# Fitting a minibinder to cellulose synthase operon protein D

A tryptophan on a β-strand was the landmark of this site on cellulose synthase operon protein D from Alcaligenaceae. Together with nearby loops and the target's N-terminal helix, it formed a largely hydrophobic surface with charged edges, which a 90-residue helical minibinder covered. All structures and binding effects here were computed rather than measured, so they may be mistaken.

Target sequence: MQSAIFSHLDERLCASQWRDVLSAFAQELVQDLTAQRLRALMRRAGEQFAGRQALAPAASVADMQSAINQVWRPLDWGWVEISEAEDHLALAHCCAPLRAAFGDSHLAWSSGFLEGVYESWMRRLGADAQLRITEQQAPDALGTIVYRLGR

Starting binder: SDEEDDEEGTPEEDKATIMMIKIMKFYAEKLVEMGLHDLLPADIKAKGDVILAIDPNNIDQEDIRKGRRVIKKLNDPEFGQKLEDFLKAN

The predicted pose of the binder on its target:
């Protein structure tokens, strides 16, 4: 199948200097911390990452998507697609290096990183402070993660 | 067969195909950036060229049919193994 091909490409695109270090940290951290605590840690790390990045101004959902993807593209962090639902925004993040960096079995908590990133960025781009980012769909077979921005 | 590949999918199937097209295009563009696209075996390069030509912001039904054909080839054990072997060697 195609999943072995994509996994190989993800490994090549994930910086070799850090890939094995991050995976080793993840494996060690799960010995001492619950998945809930690890997800909270990752969320705070995402907030710190988000604070370091500049974002282009945005007047529309399409502008928000474009501004965010201008950050992701040079970092090889994949991309996001933002869609409007009746009462929330859905953010589908594709091709993030989380599986290659932290390990496939740890995607369930490492995906919290992007919760922190997106909550910080969407607030900065004009979202109401009471809206929260939560994971709407668990990562699929290709690593796509869907987040929800809503009340 | 080619006739099966030309059949219209459900809205859900089309959505999944569109997403796979975008993912395949992401990786195909990376192979171009790495200088590997032009080194691919001709049959694999041809499928990559099909994907690279699709505008991800304007995917129509013909693009979806093309994408389904590429997905089918990636699932072909001989084709898939050939691509995997190329990536390991390069």
């Amino acid at each position: 199948m195609q999943s072995a091909i994509f996994s190989h490409l993800d490994e090549r695109l994930c910086a070799s200097q850090w890939r094995d270090v991050l995976s080793a940290f993840a494996q060690e951290l799960v010995q001492d911390l619950t998945a809930q605590r690890l997800r909270a840690l990752m969320r705070r790390a995402g907030e710190q990452f988000a604070g370091r990045q500049a974002l282009a101004p945005a007047a529309s959902v399409a502008d928000m998507q474009s501004a965010i993807n201008q950050v992701w593209r040079p970092l090889d962090w994949g991309w996001v697609e933002i869609s409007e639902a009746e009462d929330h925004l859905a953010l589908a993040h594709c091709c993030a290096p989380l599986r290659a960096a932290f390990g496939d079995s740890h995607l369930a908590w490492s995906s919290g990183f992007l919760e922190g990133v997106y909550e910080s960025w969407m607030r900065r781009l004009g979202a109401d402070a009471q809206l929260r980012i939560t994971e709407q769909q668990a990562p699929d077979a290709l690593g796509t993660i869907v987040y929800r921005l809503g009340r | 067969s080619d006739e099966e590949d030309d059949e219209e999918g459900t809205p859900e199937e089309d959505k999944a195909t569109i997403m796979m097209i975008k993912i395949m295009k992401f990786y195909a563009e990376k192979l171009v950036e790495m200088g590997l696209h032009d080194l691919l075996p001709a049959d694999i390069k041809a499928k990559g060229d099909v994907i690279l030509a699709i505008d991800p912001n304007n995917i129509d039904q013909e693009d979806i049919r093309k994408g389904r054909r590429v997905i089918k080839k990636l699932n072909d054990p001989e084709f898939g193994q050939k691509l995997e072997d190329f990536l390991k060697a390069n």

Binder helix 2 lay across target Trp79, Cys95 and Phe6, while binder helix 5 followed the target's N-terminal helix. Every mutation was in the binder, and each candidate was compared with the parent sequence, meaning the best design up to that point.

## Helix 2 and the binder's C-terminal end

The first candidate, Lys22Val with Asn90Lys, was far less likely to bind, by the model. Binder Lys22 had rested on target Trp79 and formed a salt bridge with target Glu81, and the backbone of binder Asn90 had hydrogen-bonded to target Arg12. The mutant could not be placed reliably on the target, so the cause remained unclear.

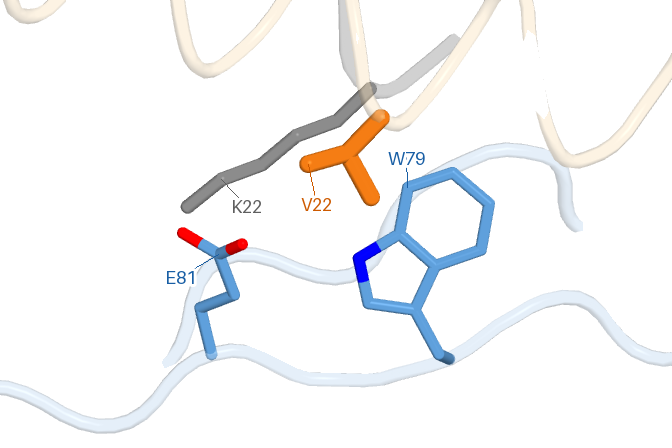
Lys22Val beside target Trp79 and Glu81, with the old side chain in gray, the new one in orange and target residues in blue. Each close-up shows one of several predicted models, with close polar atoms joined by dashes; the description keeps to bonds found in a majority of the models.

Tyr27Val with Leu87Thr was predicted to diminish binding. Binder Tyr27 had spanned target Phe6, Leu9, Leu13 and Cys95 and hydrogen-bonded to target Asp10, whereas valine reached only target Ile5, Phe6 and Leu9. On helix 5, threonine gave up target Leu9 and a backbone hydrogen bond to target Arg12. Either smaller side chain may have left the target helix poorly covered.

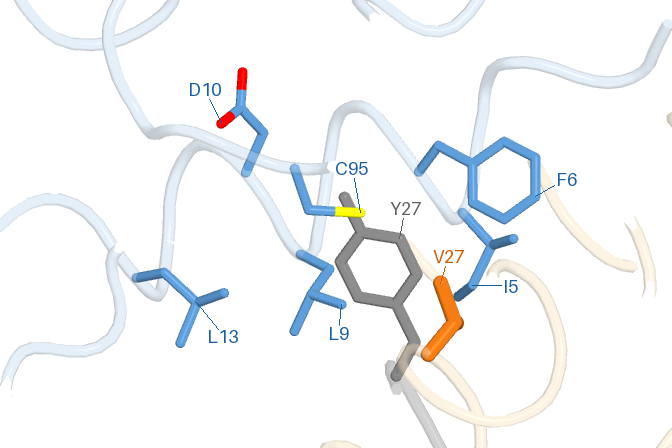
Tyr27Val among target Ile5, Phe6, Leu9, Asp10, Leu13 and Cys95.

The combination of Tyr27Phe, Lys30Glu and Leu36Tyr was predicted to be harmful. Phenylalanine kept the ring contacts but had no hydroxyl for target Asp10. Binder Glu30 replaced a salt bridge to target Asp76 with a like charge beside it. Those changes probably outweighed a new hydrogen bond from Tyr36, in a binder loop, to target Arg12.

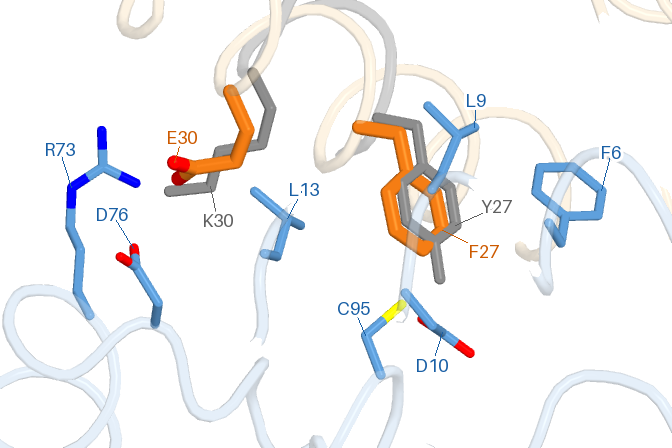
Tyr27Phe and Lys30Glu with target residues including Asp10, Leu13 and Asp76.

Phe26Trp with Leu83Phe was predicted to boost binding, and both entered the parent sequence. Binder Trp26 retained target Gly78, Trp79 and Cys95 and extended to target Leu13, which binder Met34 now touched too. Binder Phe83 met target Ile5 just as leucine had. Wider coverage by the indole was a plausible explanation, although neither mutation was tested alone.

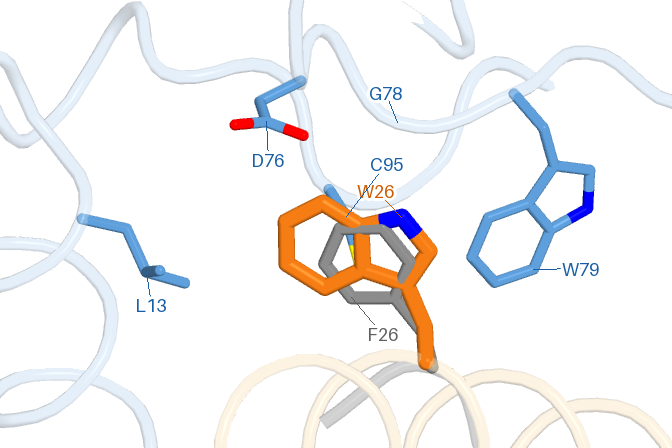
Phe26Trp near target Leu13, Gly78, Trp79 and Cys95.

## Binder position 23 and helix 5

With Ile23Trp, Glu84Ser and Lys88Ser, the design was less likely to bind, by the model. Tryptophan kept isoleucine's contacts with target Trp79, Cys95 and Leu142 and added target Phe6. Both serines, however, hardly reached target His8, against which the longer side chains had rested. The cost could have come from uncovering that histidine or from extra bulk in the middle of the interface.

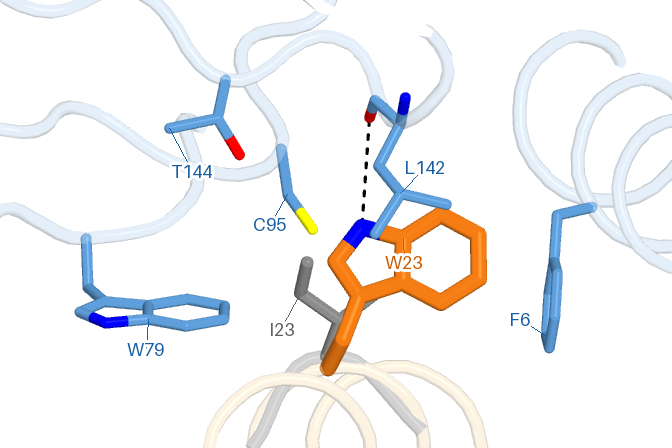
Ile23Trp amid target Phe6, Trp79, Cys95 and Leu142.

Leu31Ile, Glu84Leu and Leu87Tyr together were predicted to be harmless, with no clear gain, and were not kept. Binder position 31 still touched target Leu9. Where glutamate had met only target His8, binder Leu84 also reached target Ala4 and Ile5. Binder Tyr87 added target His8 while preserving the backbone bond to target Arg12. The broader contact did not translate into a better prediction.

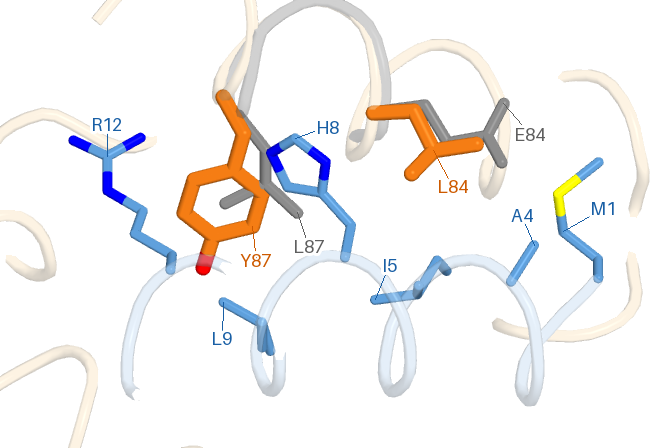
Leu87Tyr and Glu84Leu along target Ala4, Ile5, His8, Leu9 and Arg12.

A candidate carrying Lys22Leu, Ile23Tyr and Leu87Tyr was predicted to diminish binding sharply. Binder Leu22 stayed against target Trp79 but could not pair with target Glu81. Binder Tyr23 found a hydrogen bond to target Thr144, yet binder Tyr27 and Met34 lost target Leu13, and binder position 87 lost its bond to target Arg12. Such scattered losses suggested that the binder had shifted.

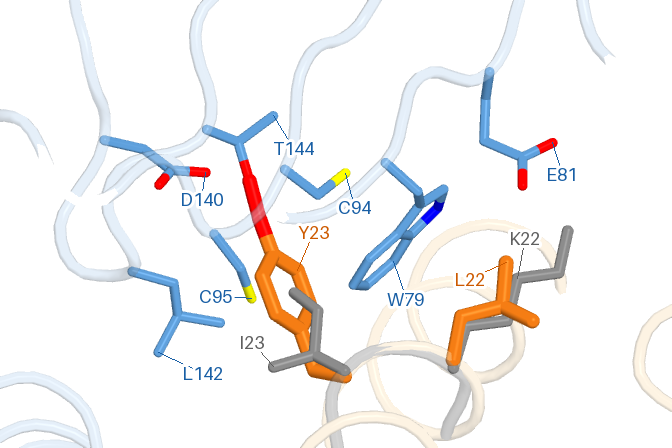
Ile23Tyr and Lys22Leu with target residues including Trp79, Glu81, Cys95 and Thr144.

## Along the target's N-terminal helix

Leu31Gln with Met34Phe left the design about as likely to bind, by the model, and the parent sequence stood. Glutamine still touched target Leu9, and phenylalanine added that residue to methionine's partners, target Arg12 and Leu13. Meanwhile, binder Tyr27 lost target Leu13, and binder Leu87 traded its backbone bond for contact with target Ile5 and His8. Gains and losses may have cancelled.

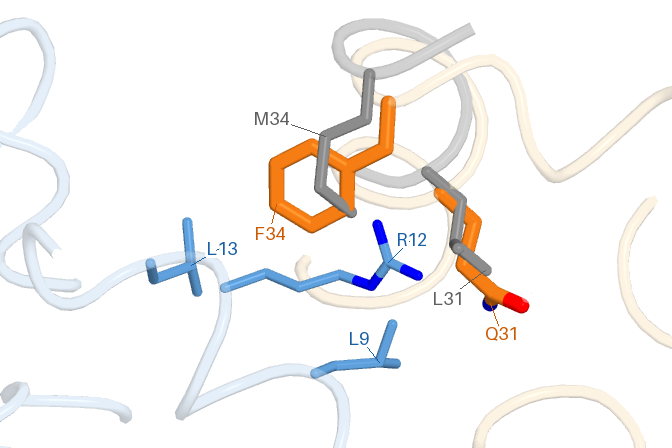
Met34Phe and Leu31Gln facing target Leu9, Arg12 and Leu13.

Pairing Tyr27Trp with Phe83Asp was predicted to be very harmful. Tryptophan stayed on the target helix but lost target Cys95 and the hydrogen bond to target Asp10. Binder Asp83 put a carboxylate against target Ile5, where a hydrophobic ring had been. Stripping water from a charge without supplying a partner is costly, which made aspartate a reasonable suspect, though the pair did not isolate it.

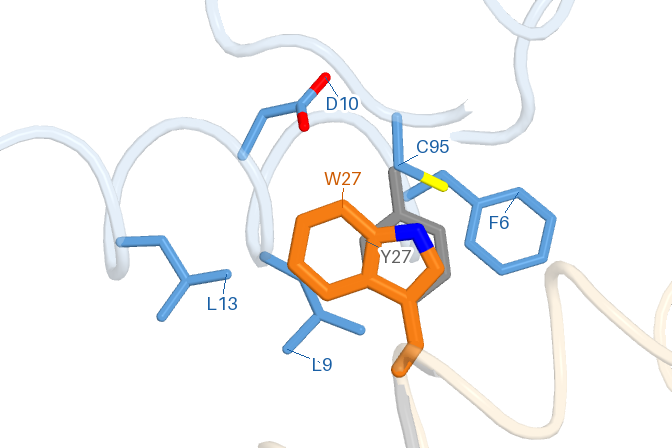
Tyr27Trp against target Phe6, Leu9, Asp10, Leu13 and Cys95.

Tyr27Ile plus Lys30Val made binding less likely, by the model. In place of tyrosine's broad footprint, isoleucine touched only target Ile5 and Leu9. Valine kept target Leu13 and added target Leu9, but gave up the salt bridge to target Asp76. These short, branched side chains apparently could not make up for leaving the target's acidic groups without their partners.

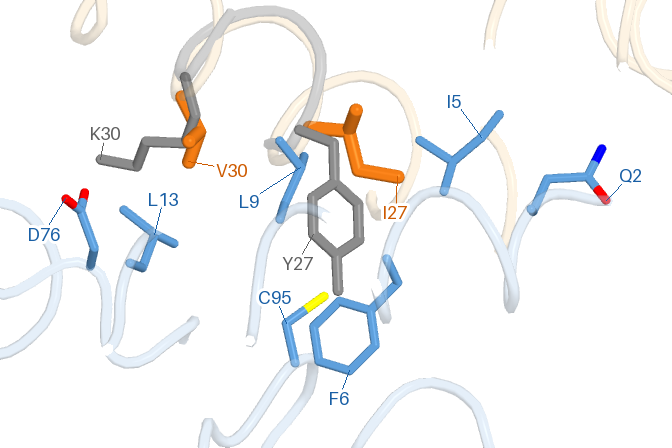
Tyr27Ile and Lys30Val near target Ile5, Leu9, Leu13 and Asp76.

Lys30His with Glu84Lys was predicted to be harmless but no help, and neither was carried forward. Histidine remained on target Leu13 and replaced the salt bridge to target Asp76 with a hydrogen bond, suggesting that another polar partner could serve there. Binder position 84 switched from target His8 to target Ile5.

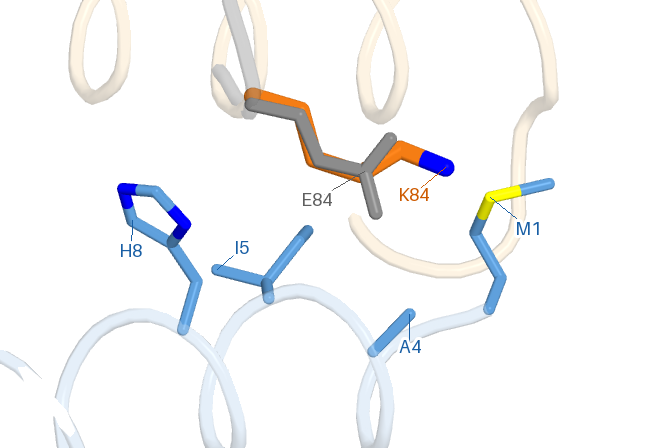
Glu84Lys beside target Met1, Ala4, Ile5 and His8.

## Around target Gly78 and Trp79

For Trp26Tyr with Glu62Lys, predicted binding hardly changed, so the parent sequence was retained. Tyrosine gave up target Leu13, kept target Gly78, Trp79 and Cys95, and hydrogen-bonded to the glycine's backbone. That looked like an even trade of hydrophobic area for a polar bond. Binder position 62, on helix 4, had no lasting contact with the target in either form.

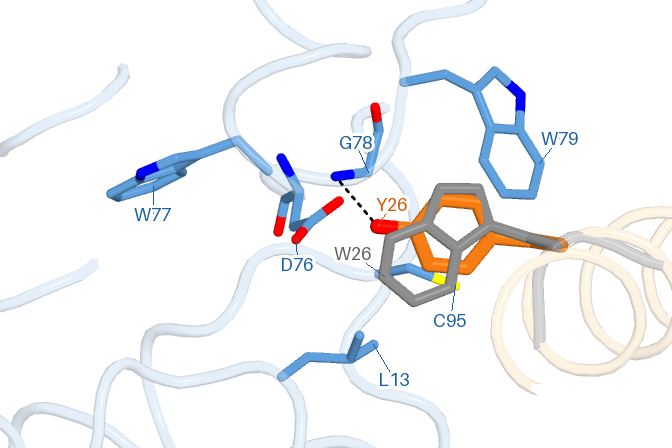
Trp26Tyr next to target Leu13, Gly78, Trp79 and Cys95.

Lys22Asn and Trp26Arg were together predicted to be neutral and were not adopted. Asparagine only grazed target Trp79 and Glu81, losing lysine's salt bridge. Arginine, however, lay along target Trp79 and Cys95 and formed salt bridges with target Asp10 and Asp76. Its long chain and charged tip may have compensated for the missing lysine.

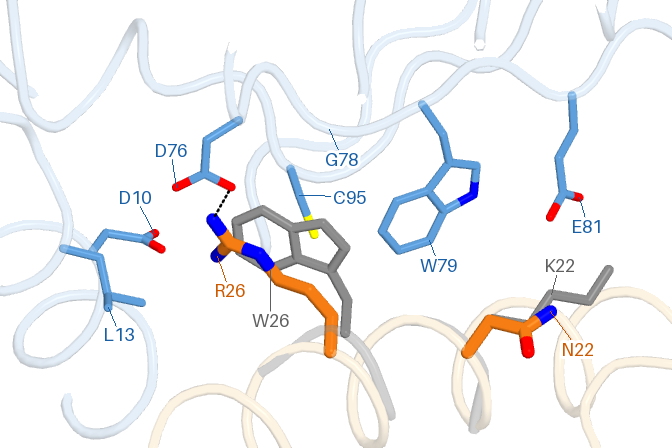
Trp26Arg and Lys22Asn with target Asp10, Asp76, Trp79 and Glu81.

## The aromatic center and its flanks

Tyr27Trp with Glu84Leu was predicted to be helpful, and this candidate became the parent sequence. Binder Trp27 lacked the hydrogen bond to target Asp10 but touched all of tyrosine's neighbors, this time including target Cys95. Binder Leu84 extended from target His8 onto target Ala4 and Ile5, nonpolar surfaces that should suit leucine better than glutamate. Each mutation had appeared earlier without a gain, so the accompanying residues seemed to matter.

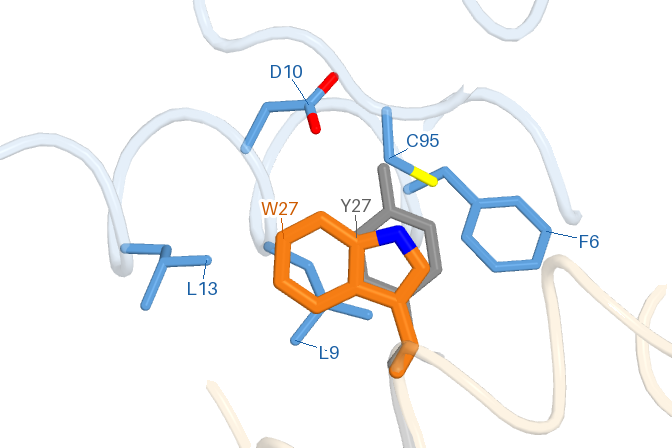
Tyr27Trp surrounded by target Phe6, Leu9, Asp10, Leu13 and Cys95.

The set of Trp26Tyr, Leu74Phe and Lys88Ala was predicted to diminish binding. Tyrosine again bonded to the backbone of target Gly78, while giving up target Leu13 and Asp76. Binder Phe74 settled against target Ile5, which leucine had only brushed, and binder Ala88 largely lost target His8. As with the earlier serines, uncovering that histidine may have contributed.

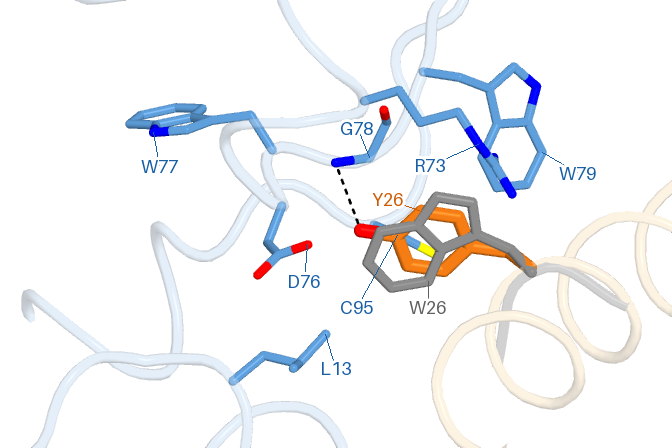
Trp26Tyr among target Leu13, Asp76, Gly78, Trp79 and Cys95.

Lys22Arg with Lys30Val made the design much less likely to bind, by the model. Arginine preserved both the contact with target Trp79 and the salt bridge to target Glu81. Valine still touched target Leu13 but no longer paired with target Asp76. That loss was the clearest suspect, though the contacts did not fully explain so large a drop.

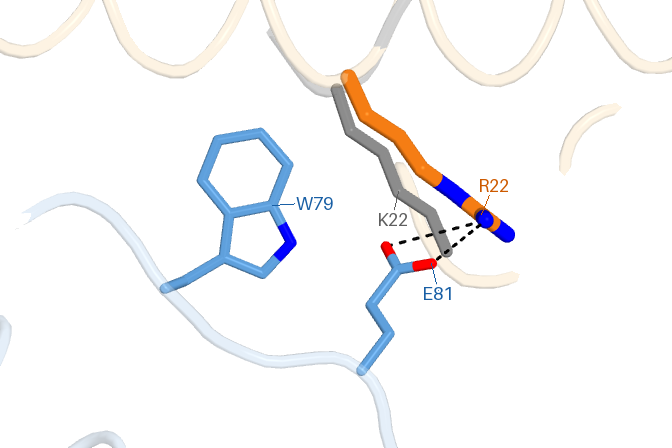
Lys22Arg alongside target Trp79 and Glu81.

Trp26Tyr, Trp27Tyr and Phe83Leu were jointly predicted to boost binding, and all three passed into the parent sequence. Binder Tyr26 exchanged contact with target Leu13 and Asp76 for the backbone bond to target Gly78, while binder Tyr27 regained its bond to target Asp10. Binder Leu83 stayed on target Ile5. Nearby, binder Ile23 reached target Phe6, and binder Glu29 and Lys30 made polar contacts with target Arg73. The smaller rings may have let helix 2 sit more snugly.

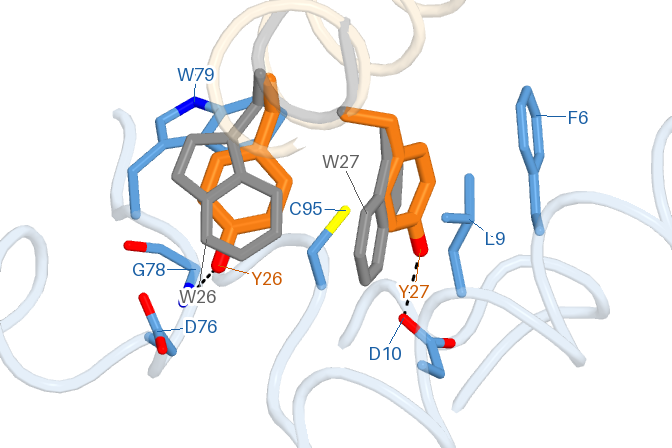
Trp26Tyr and Trp27Tyr with target residues including Phe6, Asp10, Gly78 and Trp79.

Combining Tyr26Asp, Glu33Arg and Leu87Phe was predicted to be strongly harmful. Binder Asp26 gained a salt bridge to target Arg73 but lost target Gly78 and Cys95. Binder position 33 switched its salt bridge from target Arg73 to target Asp76, and binder Phe87 kept leucine's contacts. Binder Lys22, Ile23 and Tyr27 also lost some packing, so charge pairs at the edge apparently could not replace a well-filled center.

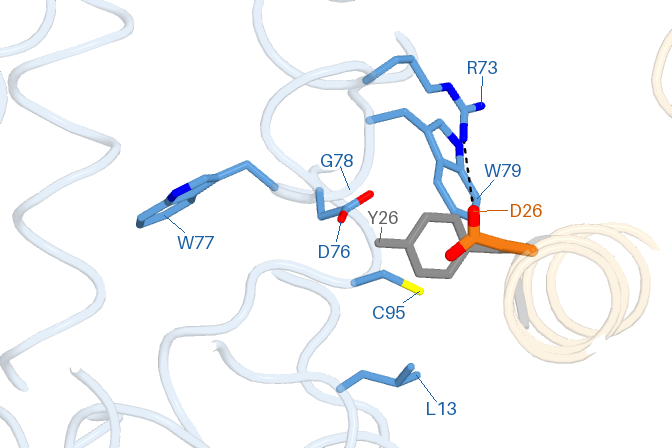
Tyr26Asp near target Arg73, Gly78, Trp79 and Cys95.

## The whole interface

The best design overall was the candidate made with Trp26Tyr, Trp27Tyr and Phe83Leu. Because binder positions 27 and 83 had returned to their starting residues, it differed from the start only by Phe26Tyr and Glu84Leu. It was far more likely to bind than the start, by the model, and its interface was predicted with confidence.

Final binder: SDEEDDEEGTPEEDKATIMMIKIMKYYAEKLVEMGLHDLLPADIKAKGDVILAIDPNNIDQEDIRKGRRVIKKLNDPEFGQKLLDFLKAN

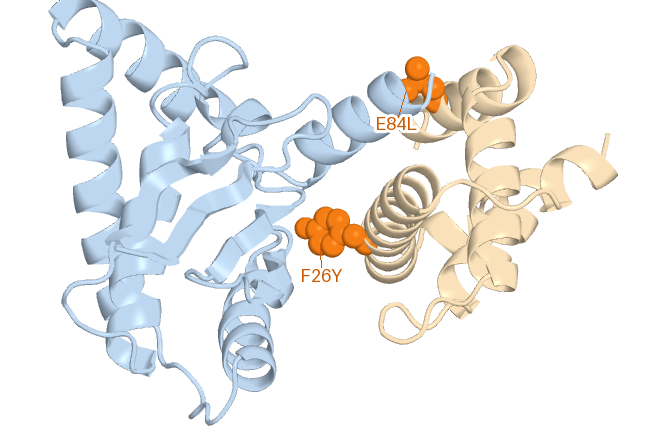
The final complex, with the target in pale blue, the binder in pale orange and the side chains changed by Phe26Tyr and Glu84Leu as orange spheres.

At the center, the predictions favored tyrosines at binder positions 26 and 27. Their rings covered the surface around target Phe6, Leu9, Trp79 and Cys95, with hydrogen bonds to target Gly78 and Asp10. Isoleucine suited neighboring binder position 23. On either side, binder Lys22 and Lys30 paired with target Glu81 and Asp76, although candidates with histidine at 30, or asparagine at 22 alongside arginine at 26, held level. On helix 5, the favored arrangement was leucine at binder positions 83, 84 and 87 against the target's N-terminal helix, with binder Lys88 long enough to reach target His8.

The features to avoid were inferred from combined mutations, so none was established alone. Predicted binding fell in candidates with short, branched residues at binder position 27, aspartate at 26 or 83, large aromatics at 23, valine or glutamate at 30, valine, leucine or arginine at 22, or a small residue at 88. Overall, the predictions favored covering the hydrophobic surface without excess bulk while giving the target's nearby acidic groups a polar or positive partner.